How does a small helical protein grip a surface that is both greasy and charged? This site, on a peroxiredoxin-like protein from Pseudomonadota, mixes prolines, aliphatic side chains and aromatic rings with loops rich in aspartate. A binder has to cover the hydrophobic parts while leaving each charge either a partner or access to water.

The target sequence is: LLIFFRFAGCPACNIALPYYAETLWPVLRARGIPLVALSPQQPDRLVEIKRRHDLPFAVATDRDNQLARLLGISFLPDDRPSPPPAGWIGEVTGTGSWELPQPAVLLLGPGRVVQRLQVSPDWLDRPEADDILAWLR

The starting design, a 71-residue minibinder, is: VNLDALSPEEQIRYDWEELKELKRRVREEGLSPEGTYDVFEALGVLDPSYPPETFLRDARENADRMRRLAQ

Co-folded model of the target and the binder:
Amino acid sequence: LLIFFRFAGCPACNIALPYYAETLWPVLRARGIPLVALSPQQPDRLVEIKRRHDLPFAVATDRDNQLARLLGISFLPDDRPSPPPAGWIGEVTGTGSWELPQPAVLLLGPGRVVQRLQVSPDWLDRPEADDILAWLR
Amino acid sequence: VNLDALSPEEQIRYDWEELKELKRRVREEGLSPEGTYDVFEALGVLDPSYPPETFLRDARENADRMRRLAQ
Repeated sequence: LLIFFRFAGCPACNIALPYYAETLWPVLRARGIPLVALSPQQPDRLVEIKRRHDLPFAVATDRDNQLARLLGISFLPDDRPSPPPAGWIGEVTGTGSWELPQPAVLLLGPGRVVQRLQVSPDWLDRPEADDILAWLR
Repeated sequence: VNLDALSPEEQIRYDWEELKELKRRVREEGLSPEGTYDVFEALGVLDPSYPPETFLRDARENADRMRRLAQ
């Protein structure tokens, strides 16, 4: 199971990942299903969010949004000043890019076949753990 | 120590419910980017590496996207 999140400093991500660690991960672990949370953000910051919340699952970098682009879930904001203002999201993430994944959850089956995908254009919108768990029936 | 009343697990669930309510307020009540920032600040989930100006830009972009998609 893959969870795409925006970046370690995102307030919504700092709410959702601990929620999934409590409500989703114990079931996945009991069933032997791996969980990886993915962000394009540089690894140093991803280590910090994993440590901050004591996340029991892997947190890894989707370098250059490669997976997010292949799945069609990344986005670029319409408002992209050039040159970027100080403190812009590409500086915050360390990517130098405006591109971020939309919040998404992906279930892979055998052979890395996509079995379920939920994606939202709303950075505040994350699926209930029970809705994700319903996929595993 | 403003979190003395809630266990870590209770705080996690509380924050989740507040996030869902925040989503509703933005979508249905037109809560401003500044209002969104205030909610996250009150929950204690703001990160110093994420500047307020950058947050407000991102929040405004999200609200504009959601408004366009609702049409």

All structures and binding effects here come from a prediction model, not from laboratory measurements. Mutations always refer to the binder.

If E9R+K23R is made, the binder is predicted to bind about equally well. On helix 1, Arg9 forms a salt bridge with target Glu22, where Glu9 only packed. Arg23 pairs with target Asp122 as well as the lysine's old partner, Asp125. Packing lost elsewhere may offset these gains, and the starting design stays.

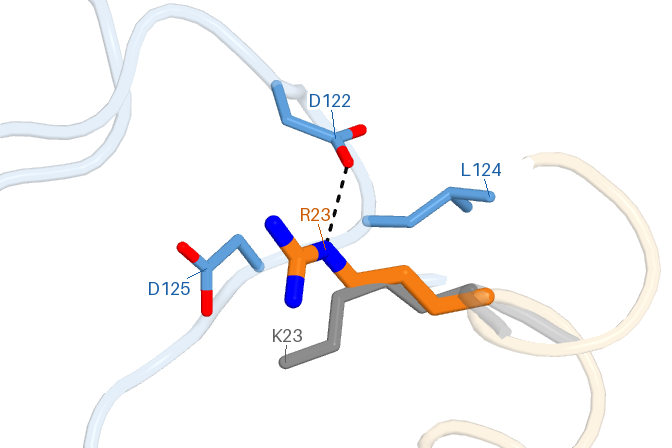
K23R beside target Asp122, Leu124 and Asp125, with the old side chain gray, the new one orange and target residues blue. Each close-up shows one of several predicted models, with close polar atoms joined by dashes; only those that persist from model to model count as bonds in the text.

R13L+R68K roughly matches the starting design in predicted binding. Binder position 13 moves its packing from target Thr23 to Tyr19, while Lys68 on helix 3 preserves the salt bridge to target Asp78. Neither mutation is kept.

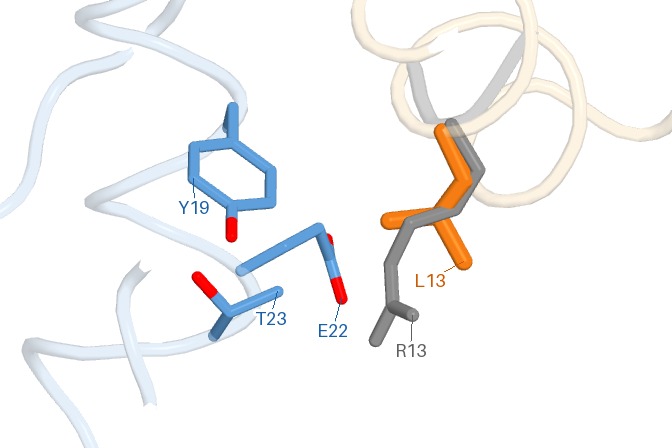
R13L with target Tyr19, Glu22 and Thr23.

S49Q+M66N has a neutral influence on modelled binding and is set aside. The binder's loop residue Ser49 only grazes the target, whereas glutamine hydrogen-bonds to target Gln41 and the Gly9 backbone. Binder Asn66 gains a hydrogen bond to target Asp122 but loses methionine's contact with Pro121. The new bonds may merely replace bonds to water.

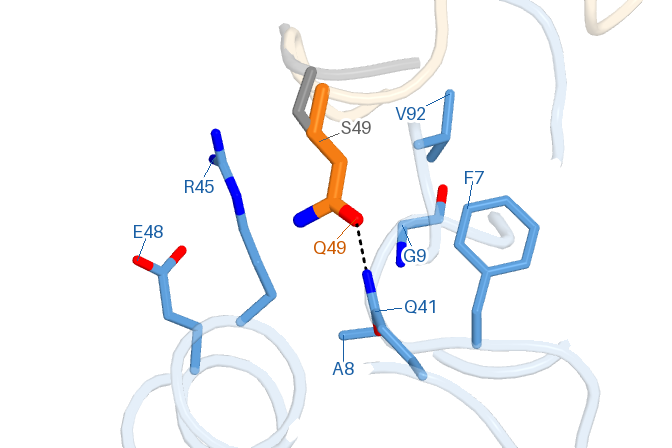
S49Q near target Gly9, Gln41 and Val92.

By the model's reckoning, K23H+L69Y binds about as well as the starting design, which remains in place. Histidine trades the salt bridge to target Asp125 for a hydrogen bond to Asp122, and tyrosine rests on target Pro121 just as leucine did.

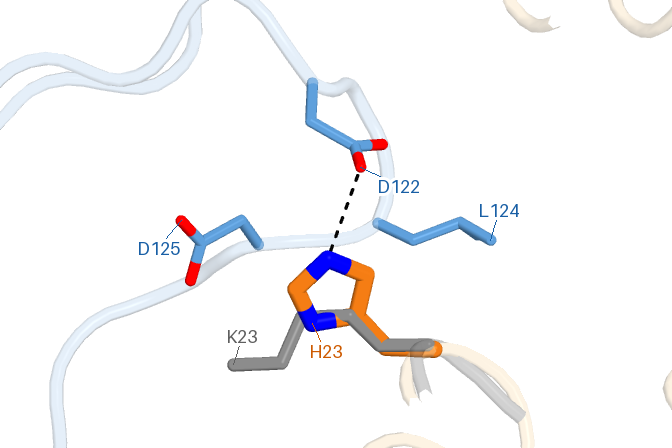
K23H with target Asp122, Leu124 and Asp125.

When you put R27P+V45S into the binder, predicted affinity falls sharply and the pose shifts. Proline removes binder Arg27's salt bridges to target Asp122 and Asp125 and, lacking a backbone NH, may disturb helix 1. In the loop, Ser45 still touches target Pro11 and Ile15 but offers less hydrophobic surface than valine. Either change could be responsible.

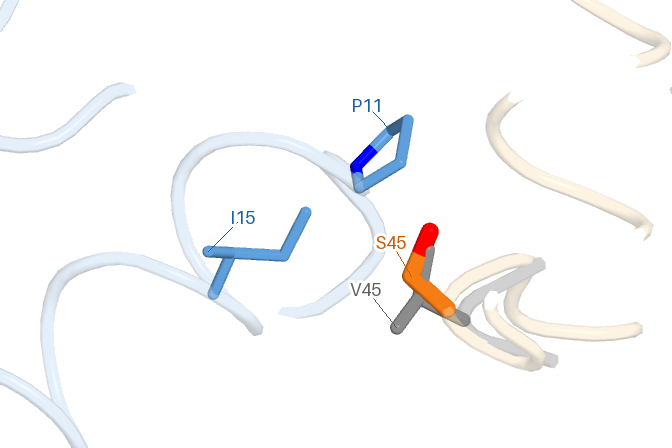
V45S against target Pro11 and Ile15.

With D15S+R57E, the binder is expected to bind about equally well, so nothing is carried forward. Serine retains the packing on target Ile15. On helix 3, Glu57 turns a salt bridge with target Asp79 into a meeting of like charges. The contacts don't explain why this is tolerated.

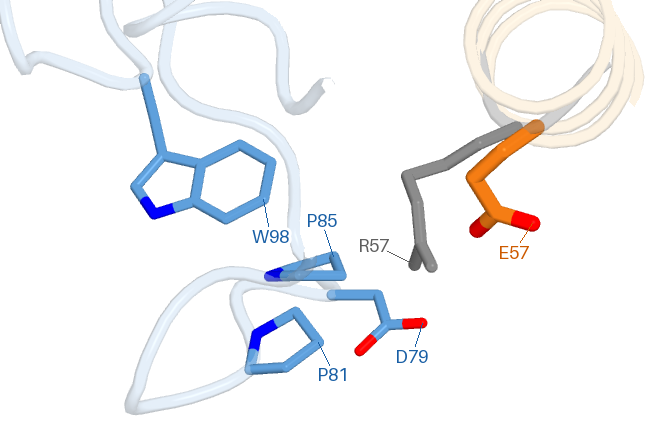
R57E near target Asp79, Pro81 and Trp98.

D15R+K23R outperforms the starting design in the prediction and becomes the best design so far. Binder Arg15 packs on target Ile15, as aspartate did. Binder Arg23 now bridges both target Asp122 and Asp125, while binder Arg27 lets go of them. Extra positive charge may suit this acidic site. Since K23R brought no net gain alongside E9R, D15R may matter, but neither mutation is tested alone.

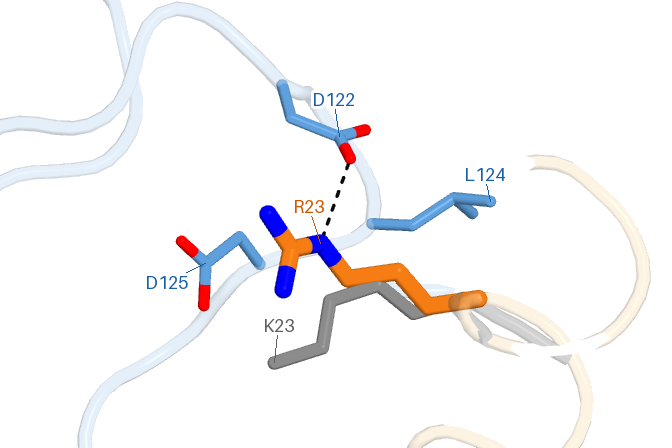
K23R among target Asp122, Leu124 and Asp125.

Added to this new design, F40W+D58Y disfavors predicted binding. On helix 2, tryptophan covers the same target residues as phenylalanine: Pro11, Ala12, Ile15 and Leu124. Binder Tyr58 presses against target Arg6, Cys10, Pro11 and Trp123, where aspartate made only light contact. Binder Tyr50 loses its hold on target Pro11, suggesting that the added bulk crowds its neighbors.

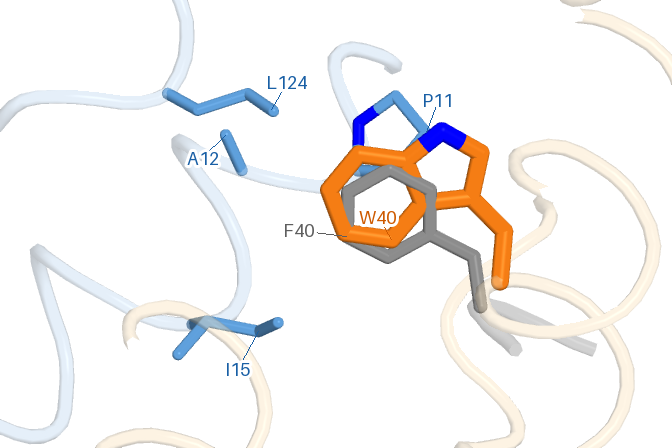
F40W over target Pro11, Ala12, Ile15 and Leu124.

The model rates I12R+L46W about level with the best design so far, and it is not adopted. Binder Arg12 gives up isoleucine's packing on target Tyr19 for a salt bridge to Glu22, but binder Arg13 loses that same partner. In the loop, Trp46 touches target Pro11 more fully than leucine did.

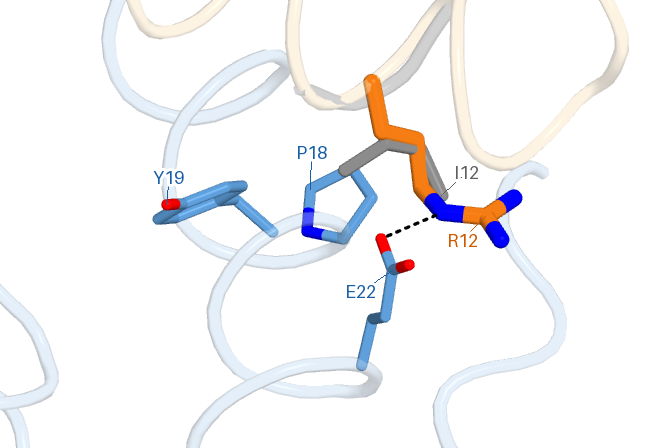
I12R beside target Pro18, Tyr19 and Glu22.

Put in E61L+L69E, and computed affinity falls. Binder Leu61 packs on target Asp79 but loses glutamate's contact with Pro77 and its hydrogen bond to the Asp78 backbone. Binder Glu69 places a charge against target Pro121, probably a poorer match than leucine.

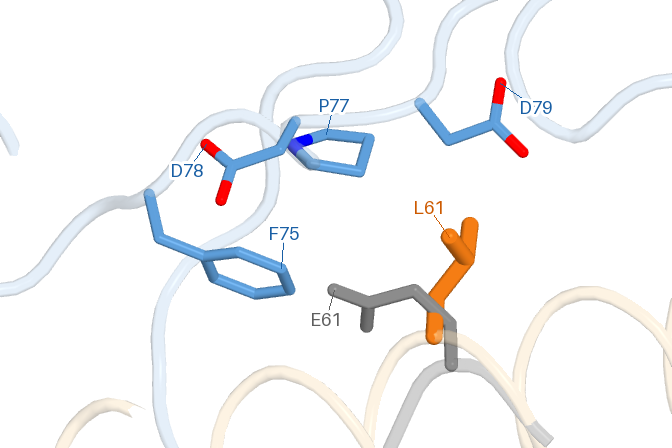
E61L with target Pro77, Asp78 and Asp79.

If E9I+R15H is made, the binder is predicted to bind worse. The two positions still pack on target Glu22 and Ile15, respectively, so the contacts offer little explanation. Losing arginine's positive charge is one possibility.

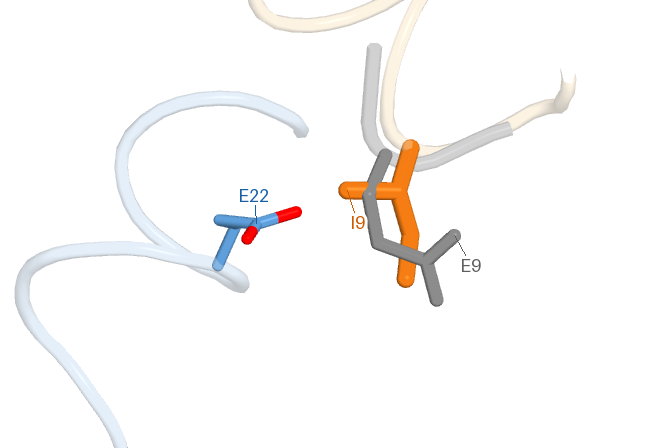
E9I next to target Glu22.

W16I+V45K falls far below the best design so far in the prediction, and the model cannot place it reliably on the target. Binder Trp16 had spanned target Ala16, Tyr19, Arg126, Pro127 and Glu128, hydrogen-bonding to the last. Isoleucine is much smaller and cannot make that bond, while lysine brings a charge to where valine met target Pro11 and Ile15. Both are plausible causes.

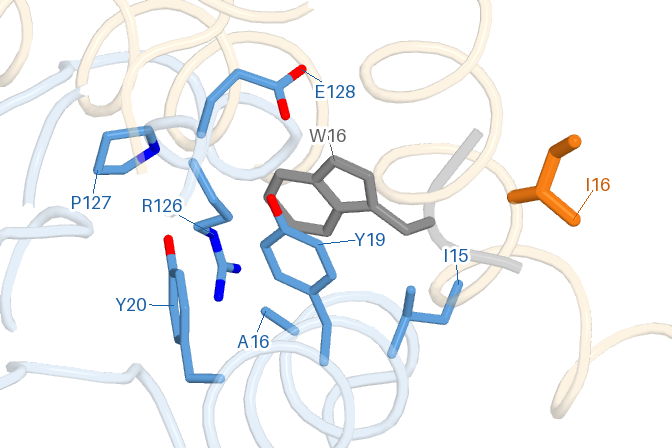
W16I laid onto the earlier design's pose, with target Ala16, Tyr19, Arg126, Pro127 and Glu128.

Y50F+E61D strongly favors modelled binding, and both mutations join the best design so far. Without the hydroxyl, binder Phe50 keeps target Phe7 and Pro11 and exchanges Val92 for Gly9. The shorter binder Asp61 hydrogen-bonds to the backbone of target Asp79 as well as Asp78, despite the nearby negative charge. Backbone NH groups can welcome a carboxylate even in an acidic loop. A better fit at either position could explain the gain, which comes even though binder Asn62 loses its hydrogen bonds.

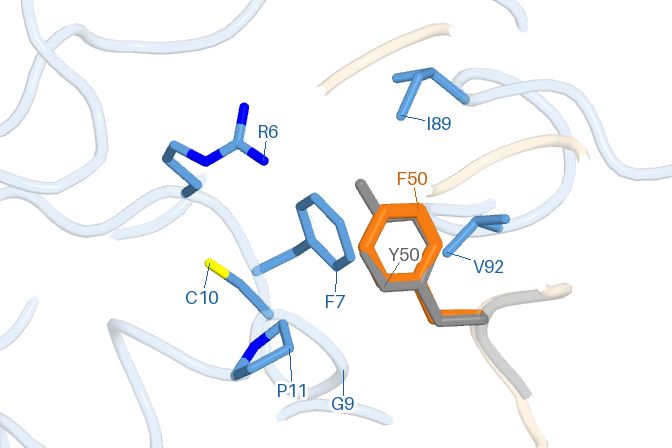
Y50F among target Phe7, Gly9, Pro11 and Val92.

By the model's reckoning, D58E+R68K is a far weaker binder than this improved design. The salt bridges to target Arg6 and Asp78 both survive, but binder Arg23, Phe40 and Thr54 each lose some packing. R68K was tolerated in an earlier pairing, so suspicion falls on the longer Glu58, which may nudge the interface out of register.

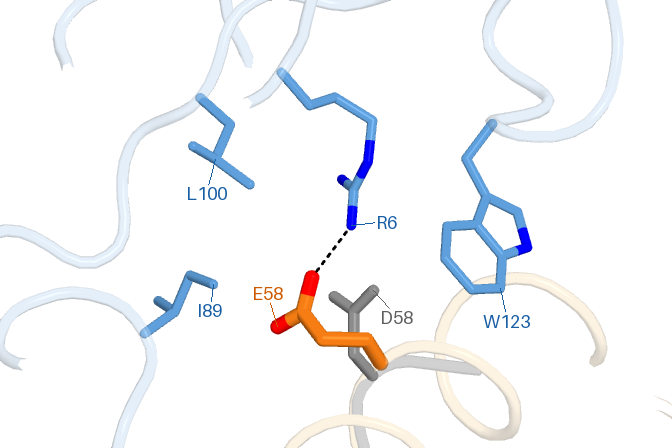
D58E near target Arg6, Ile89 and Trp123.

When you introduce T54D+R65K, predicted affinity drops steeply. On helix 3, Asp54 loses threonine's hydrogen bond to the target's Gly87 backbone and its packing on Ile89. Binder Lys65 leaves target Phe75 for Pro121, and binder Arg57 loses its salt bridge to target Asp79. Together, these changes seem to loosen the helix's grip.

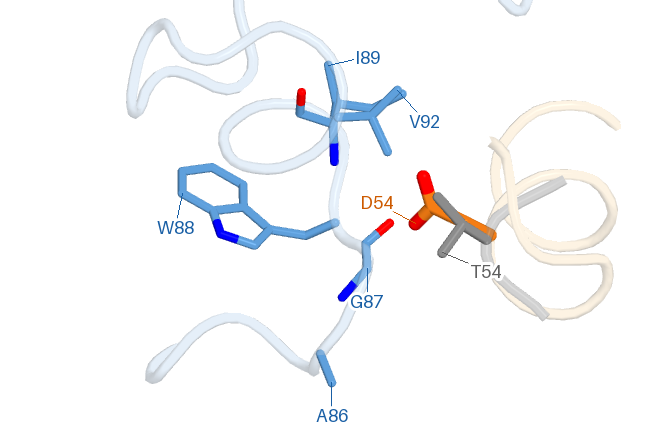
T54D beside target Gly87, Trp88 and Ile89.

With D47Y+D58N, the binder is expected to bind about as well as the best design so far, which stays unchanged. In the loop, Tyr47 replaces a salt bridge to target Arg52 with packing on Arg52 and Asn14. Binder Asn58 holds target Arg6 through a hydrogen bond instead of a salt bridge, suggesting that neither charge pair is essential.

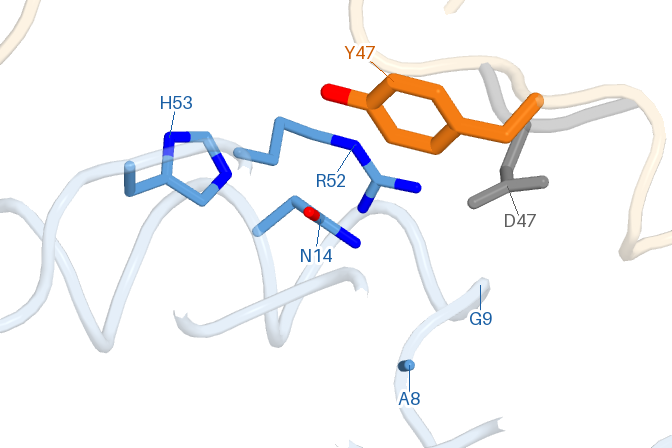
D47Y with target Gly9, Asn14 and Arg52.

The best design overall carries D15R+K23R+Y50F+E61D. It has a confidently modelled interface and is predicted to bind far better than the starting design.

Its sequence is: VNLDALSPEEQIRYRWEELKELRRRVREEGLSPEGTYDVFEALGVLDPSFPPETFLRDARDNADRMRRLAQ

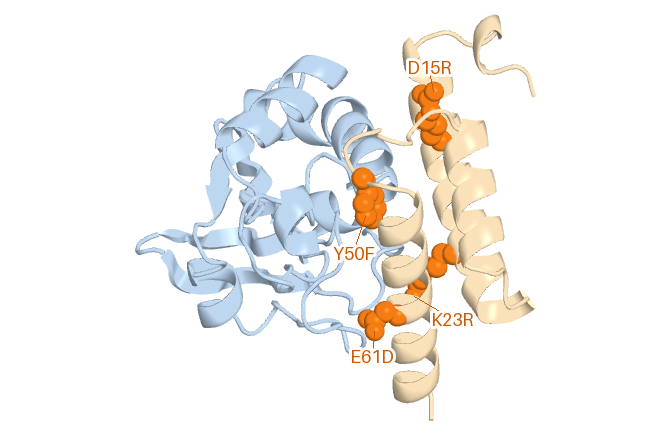
The final complex, with the target pale blue, the binder pale orange and the side chains changed by D15R+K23R+Y50F+E61D as orange spheres.

So what does this target want? The predictions favor a hydrophobic center, with binder Trp16 spread across target Tyr19 and Pro127, and binder Phe40, Val45, Phe50 and Phe55 gathered around target Pro11. On helix 1, they favor arginines at 15 and 23 together, the latter facing target Asp122 and Asp125. On helix 3, they favor short polar side chains: Thr54 and Asp61 to engage the target's backbone, and aspartate or asparagine at 58 to meet target Arg6.

Because the mutations come in pairs, the warnings are tentative. The predictions disfavor variants that shrink binder Trp16, make position 45 polar, put proline at 27, enlarge 58, or remove the backbone hydrogen bonds made by 54 and 61. Extra salt bridges do not reliably improve predicted binding here, and a side chain's size appears to matter as much as its charge.